The surface covered by this binder lies on the acyl-coenzyme A thioesterase THEM4, and consists of the exposed edge of a β-sheet, part of a helix and the neighbouring loops.

The target sequence is: MRRSTDNYCFACGGENPIGLRLKIEERDGGSYFQTTLPREYQGWSDLIHGGIVCTLLDEVMVWAASLKGIDTVTAEITVRFKNPTPVGSSLVGKGRITGMRGKVIFTEGELFADDQIVALGRAKLVRI

The starting design, a 64-residue minibinder, is: DEYNPSEVLLEIIKELEKKYPDDDTVVFFEKDEDDKTITFNVFVYDEDGNLIEAYTVTRPKKKQ

This is the structural model for those sequences.
Amino acid sequence: MRRSTDNYCFACGGENPIGLRLKIEERDGGSYFQTTLPREYQGWSDLIHGGIVCTLLDEVMVWAASLKGIDTVTAEITVRFKNPTPVGSSLVGKGRITGMRGKVIFTEGELFADDQIVALGRAKLVRI
Amino acid sequence: DEYNPSEVLLEIIKELEKKYPDDDTVVFFEKDEDDKTITFNVFVYDEDGNLIEAYTVTRPKKKQ
Repeated sequence: MRRSTDNYCFACGGENPIGLRLKIEERDGGSYFQTTLPREYQGWSDLIHGGIVCTLLDEVMVWAASLKGIDTVTAEITVRFKNPTPVGSSLVGKGRITGMRGKVIFTEGELFADDQIVALGRAKLVRI
Repeated sequence: DEYNPSEVLLEIIKELEKKYPDDDTVVFFEKDEDDKTITFNVFVYDEDGNLIEAYTVTRPKKKQ
């Protein structure tokens, strides 16, 4: 049975009062968002929490499949942090499908803050 | 007909699911695109890492 979104997703749900409320769109055959996050999502002072960075990458990579009608759950995510992510910076996330094996979809993701790469993601997503 | 990259990739995924329905192959995609065309290079490997199929899908690009 396919799961349905109820608008409470922490990352993209519009009705989650503490959520990130990402608006993810298709761009260049992949997924894309632009956002700015306030201090409520910080870890160390003035920096976005590393776990929030992971959430941003997971969501944009899942949406790379979802925009094509491929529903998945994340089985594995790997994140490499390149630079700090300042609170209030202009964040751009990009995701794309890179391959597949059986029911597993491979994806990659990039997160930029003020046009600087801050993190790279890779994921194995299992079709449902 | 004219395509965007997502439409081309979805066609490829659907065909690969028919041809390789089991988890005994690994597929990688490489996109290449210019002003007029969208190209995907598709590489299919077996469980031992041998390349067993490679092909290209090229489609006309939707006008900007």

The binder's first strand pairs with the backbone of the target's T98 and M100, while its first helix lies across the target's K68, I97 and M100. Nothing here is measured: every structure and every effect on binding is a computed prediction. Each round alters the running best, initially the starting design. Target residues are always marked as such, and all others belong to the binder.

Round 1 combines N4S and K31V. N4, in a loop, only grazes the target's E26, while K31, on the strand, hydrogen-bonds to the backbone of the target's D28. The variant is predicted to bind more weakly. It cannot be placed reliably on the target; valine cannot make a side-chain hydrogen bond, but either change could be responsible.

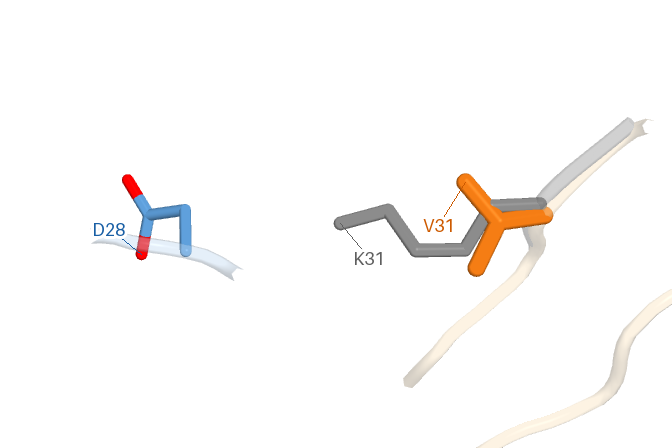
K31V beside the target's D28, with the old side chain in gray, the new one in orange and the target in blue. Only one of the repeated predictions is pictured each time, with dashes for its possible hydrogen bonds; the text follows the consensus of the predictions, so the two can differ.

Round 2 makes two strand changes, V26T and V27A. V26 rests against the target's R101 and F106, and V27 meets the target's M100 through both backbone and side chain. Predicted affinity increases, and the pair is carried forward. T26 keeps the same neighbours, while A27 retains only the backbone hydrogen bond. A smaller side chain may let the strands settle together, although threonine could also contribute.

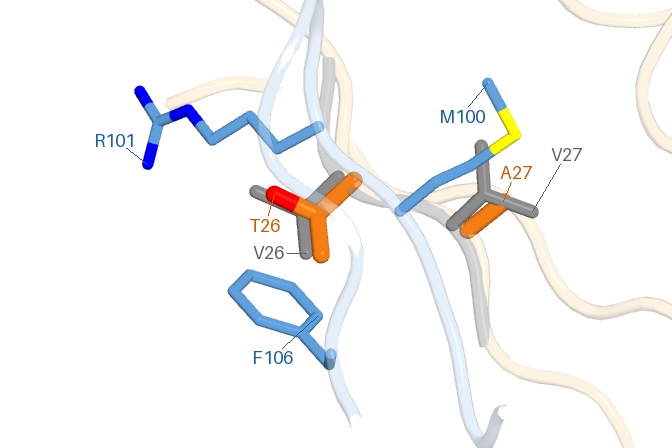
V26T and V27A with the target's M100, R101 and F106.

Round 3 tries L16Y and A27L, where the helix leucine touches the target's M100 and the alanine pairs with its backbone. This design comes out behind in the prediction. Both new side chains reach that methionine, but F29 loses hold of it, and contacts with the target's R101 and F106 lapse. Crowding is a plausible cause.

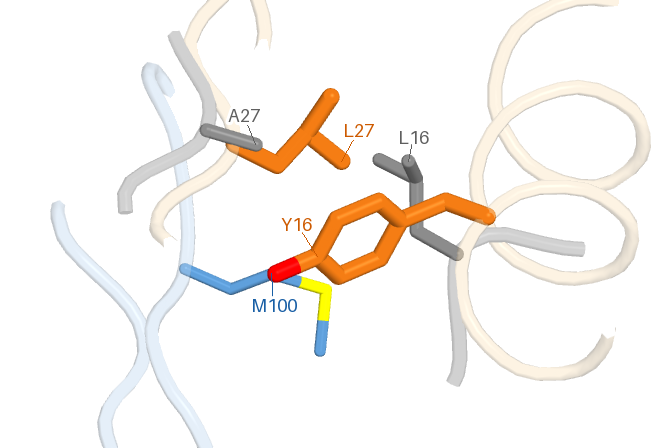
A27L and L16Y around the target's M100.

Round 4 introduces E17W, replacing a helix glutamate that forms a salt bridge with the target's R127. The change is predicted to be helpful and is kept. Tryptophan lies against the target's I70, M100 and R127 and hydrogen-bonds to the backbone of its G102; L10 and I13 now reach the target's I70 too. The indole probably suits this spot because it offers both a broad nonpolar face and a hydrogen-bond donor.

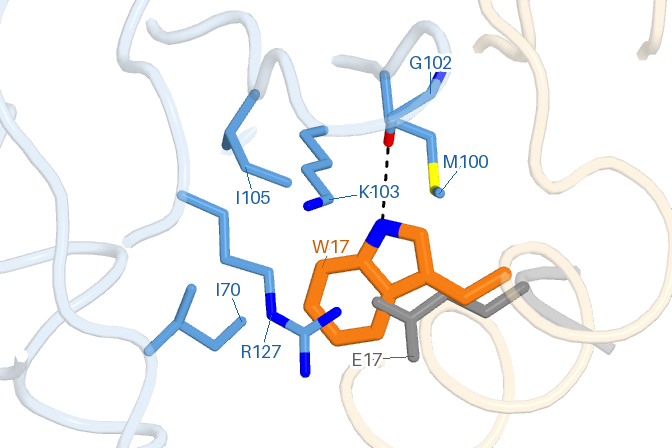
E17W among the target's I70, M100, G102 and R127.

Round 5 pairs S6N with L9D on the helix. S6 hydrogen-bonds to the target's E26, K68 and G29 backbone, and L9 leans on the target's K68 and I97. Predicted affinity stays about level, so the running best stands. N6 keeps a similar polar network, while D9 forms a salt bridge with the target's K68 but leaves its I97, and P5 loses its contacts. Gains and losses may cancel.

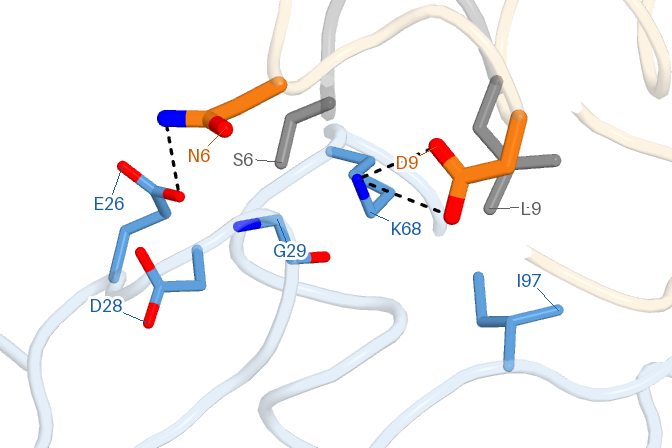
S6N and L9D with the target's E26, D28, G29, K68 and I97.

Round 6 tests T26L. In the running best, this threonine hydrogen-bonds to the target's R101 and touches its F106. Predicted affinity decreases. Leucine touches both residues but cannot make the hydrogen bond, and F28 parts from the target's F106, suggesting that the larger side chain disturbs its neighbour on the strand.

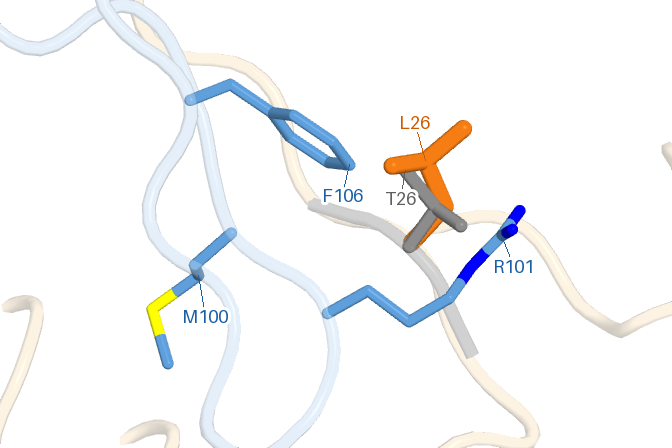
T26L near the target's M100, R101 and F106.

Round 7 makes E33Y at a loop position with no lasting target contact. The change is predicted to be harmless but brings no gain, and is set aside. Tyrosine touches the target's D28, which also gains a salt bridge from K31, while S6 loses its bond to the target's G29. These peripheral shifts seem to add up to little.

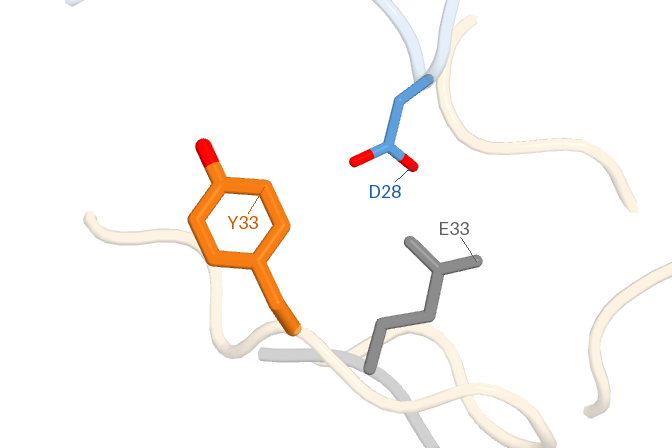
E33Y next to the target's D28.

Round 8 joins D23E with A27N. D23, in a loop, brushes the target's R101, and A27 pairs with the backbone of the target's M100. The variant is predicted to bind much more weakly. Yet E23 gains a backbone hydrogen bond to that arginine, and N27 adds a hydrogen bond and packing at the methionine. The contacts do not explain the loss, though burying a polar amide may be costly.

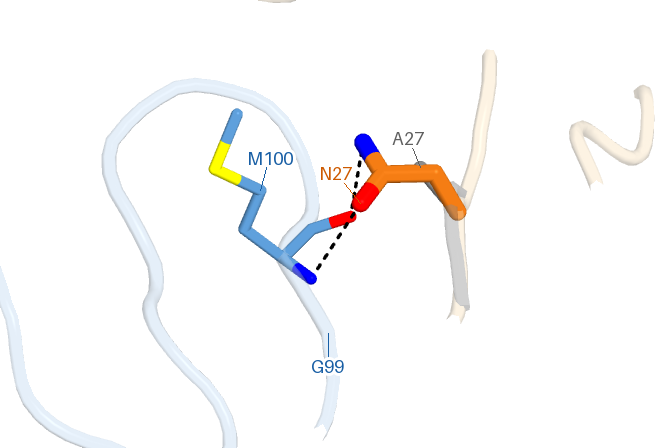
A27N beside the target's G99 and M100.

Round 9 brings P5V and L9Q to the helix. P5 sits on the target's D28 and G29, and L9 on its K68 and I97. The design comes out ahead in the prediction and becomes the running best. Both new residues preserve that packing, and Q9 adds hydrogen bonds to the target's K68 and I97 backbone. Glutamine may suit a partly polar site, but its share cannot be separated from valine's.

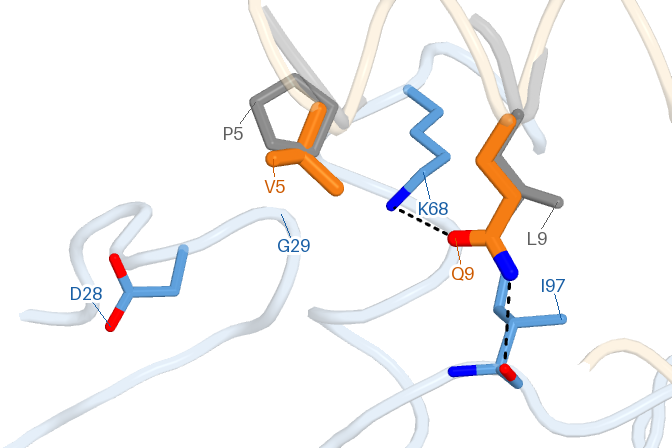
L9Q and P5V with the target's D28, G29, K68 and I97.

Round 10 combines S6W, I13M and F29N. S6 bonds to the target's E26 and K68, I13 touches the target's I70, I97 and M100, and F29 spans the target's strand from I97 to M100. Predicted affinity decreases sharply, and no dependable binding geometry emerges. Bulk at position 6 and loss of the ring at 29 are both plausible causes.

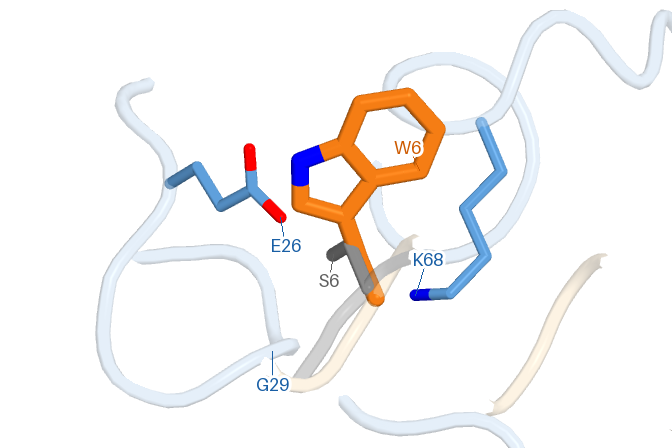
S6W, laid onto the earlier design's pose, with the target's E26, G29 and K68.

Round 11 tries S6R, Q9R and A27W. S6 and Q9 both hydrogen-bond to the target's K68, and A27 to the backbone of its M100. Together the changes are predicted to be very harmful, leaving the binder's placement uncertain. Two arginines may repel the target's lysine, and tryptophan may not fit at the strand pairing.

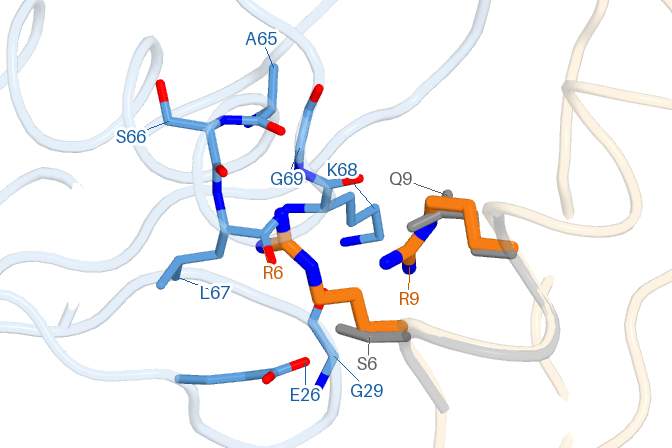
S6R and Q9R, laid onto the earlier design's pose, near the target's E26, G29 and K68.

Round 12 makes F28Y, F29Y and E47T. F28 touches the target's F106, F29 covers its I97 to M100, and E47, in a loop, has no steady partner. The variant comes out far behind in the prediction. Both tyrosines keep the old contacts and T47 skims the target's R101, but S6, Q9 and T26 lose interactions. The added hydroxyls may be hard to accommodate, though the contacts leave the size of the drop unexplained.

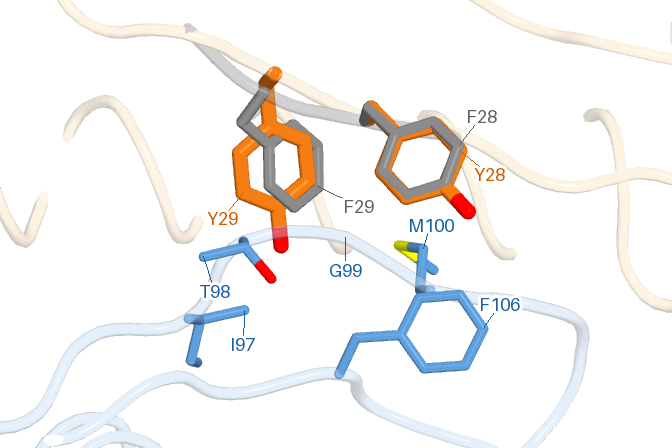
F29Y and F28Y against the target's I97 to M100 and F106.

Round 13 tests D22F, at a loop residue that only just reaches the target's G102. Predicted affinity is essentially unchanged, and the change is not kept. Phenylalanine likewise hardly meets the target. T26 loses its hydrogen bond to the target's R101, which suggests that this bond is dispensable.

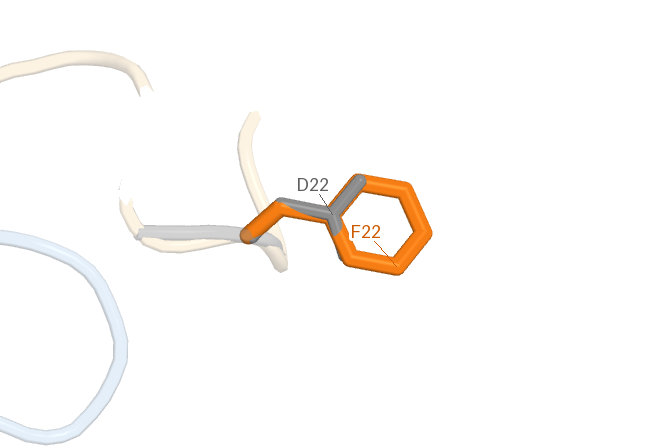
D22F, with no target residue close enough to be drawn.

Round 14 groups Q9L, L10F and A27V. Q9 bonds to the target's K68 and I97, L10 touches its I70, and A27 pairs with its M100. The design is predicted to bind far more weakly and has no well-defined position on the target. Lost hydrogen bonding at 9 and extra bulk at 10 and 27 could each play a part.

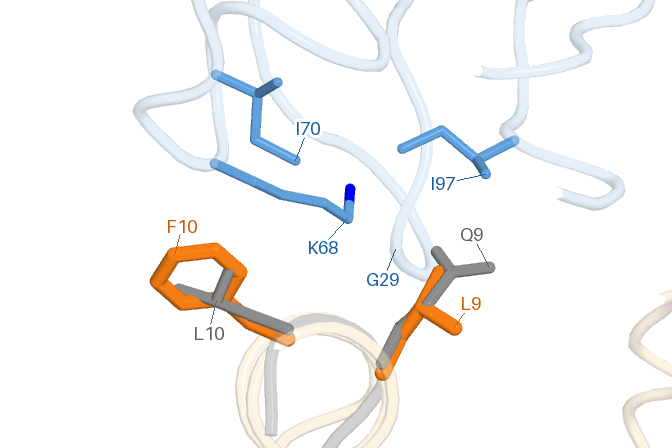
Q9L and L10F with the target's G29, K68, I70 and I97.

Round 15 applies D24A and E47F to loop residues that make no regular contact with the target. Predicted affinity decreases steeply, and the complex cannot be modelled with confidence. The contacts offer no explanation; the two acids might matter to the binder's own shape or overall charge.

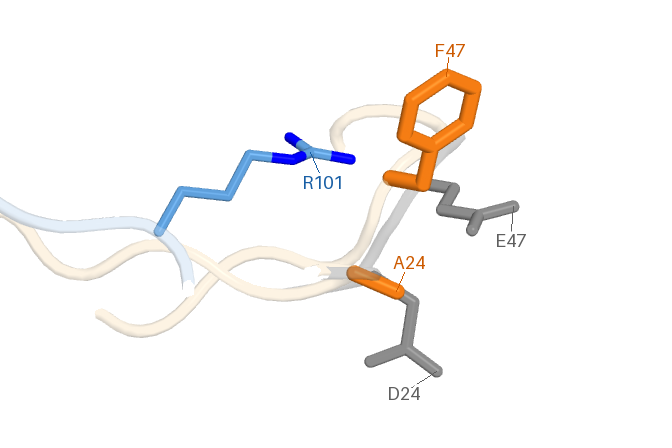
D24A and E47F, laid onto the earlier design's pose, with the target's R101.

Round 16 pairs S6W with F29I, replacing the serine bonded to the target's E26 and K68 and the ring lying along its strand. The pair is predicted to be strongly harmful. W6 touches the serine's partners without hydrogen-bonding to them, and I29 keeps only the backbone bond to the target's T98. These losses probably outweigh new contacts made by W17 and K61.

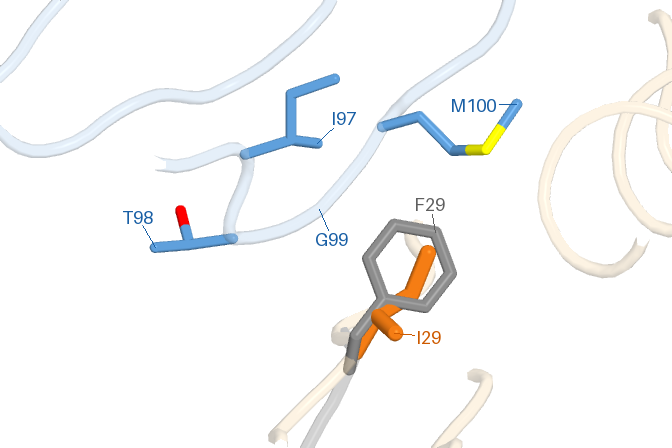
F29I beside the target's I97, T98, G99 and M100.

Round 17 makes W17D and T26P. W17 covers the target's I70, M100 and R127, and T26 meets its R101 and F106. The variant is predicted to bind more weakly. D17 offers only a salt bridge to the target's R127, I13 slips off its I70 and I97, and P26 touches just its R101. The ion pair seems a poor substitute for nonpolar packing, and proline may also strain the strand.

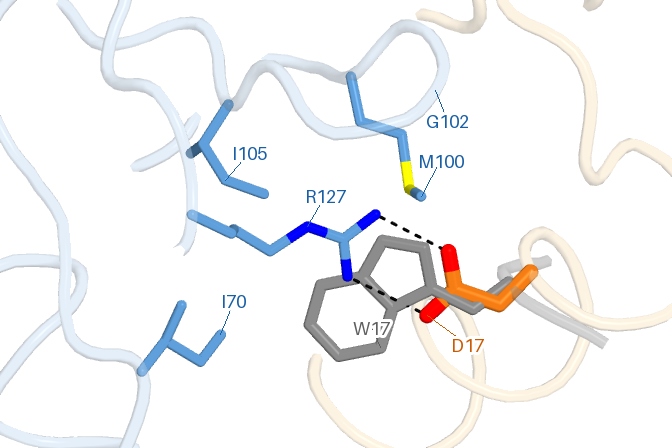
W17D among the target's I70, M100, G102, I105 and R127.

Round 18 combines I13M, F28W and E33Y. I13 contacts the target's I70, I97 and M100, F28 contacts its F106, and E33 has no steady partner. This design is predicted to bind more tightly, and all three changes are kept. M13 additionally reaches the target's I105, W28 spreads over its T98, G99 and F106, and K61 forms a salt bridge with its D28, which Y33 merely grazes. Broader packing at 13 and 28 is the likely reason, since E33Y alone makes little difference in round 7.

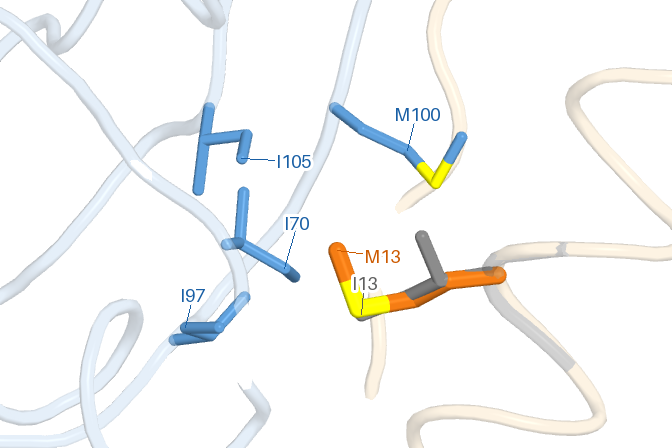
I13M with the target's I70, I97, M100 and I105.

Round 19 tries S6F, W17D and A27V. S6 bonds to the target's E26, W17 covers its I70, M100, I105 and R127, and A27 pairs with its M100. The variant comes out far behind in the prediction. F6 touches the target's E26, L67 and K68 without a hydrogen bond, D17 makes only the salt bridge, and V27 presses on the target's M100. L10 and M13 both leave the target's I70, suggesting a less well seated helix.

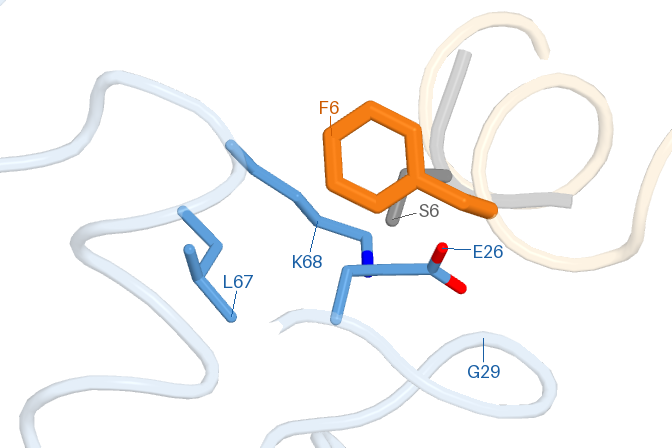
S6F near the target's E26, G29, L67 and K68.

The overall best is the design from round 18, which carries P5V, L9Q, I13M, E17W, V26T, V27A, F28W and E33Y. It has a confidently modelled interface and is predicted to bind far more tightly than the starting design.

Its sequence is: DEYNVSEVQLEIMKELWKKYPDDDTTAWFEKDYDDKTITFNVFVYDEDGNLIEAYTVTRPKKKQ

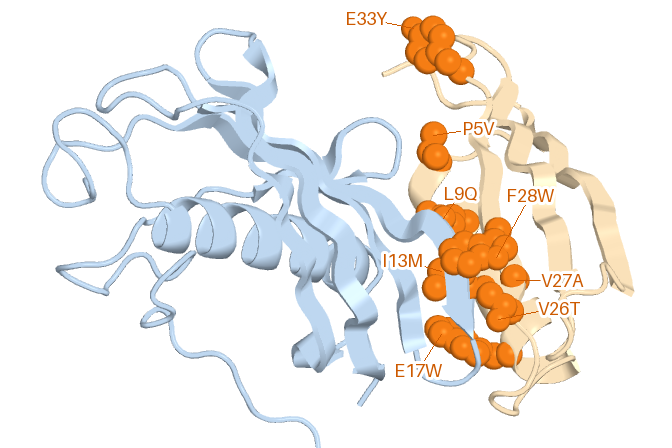
The whole final complex, with the target in pale blue, the binder in pale orange and side chains that differ from the start as orange spheres.

The predictions favor a binder that pairs a strand with the target's T98 and M100 and covers the nonpolar patch formed by its I70, I97, M100 and I105. On the helix, that means tryptophan at 17, supported by methionine at 13 and leucines at 10 and 16. On the strand, it means threonine at 26, alanine at 27, a large aromatic at 28 and phenylalanine at 29. Near the target's E26 and K68, hydrogen-bonding side chains are preferred: a small one at 6 and glutamine at 9.

The predictions disfavor leucine at 26 and, on evidence from combined changes only, bulky residues at 6, positive charge beside the target's K68, aspartate at 17, anything larger than alanine at 27 and the replacements tried for F29. Aromatics at loop positions 22 and 33 bring little by themselves, and removing the acids at 24 and 47 together is best avoided, even though neither holds the target directly.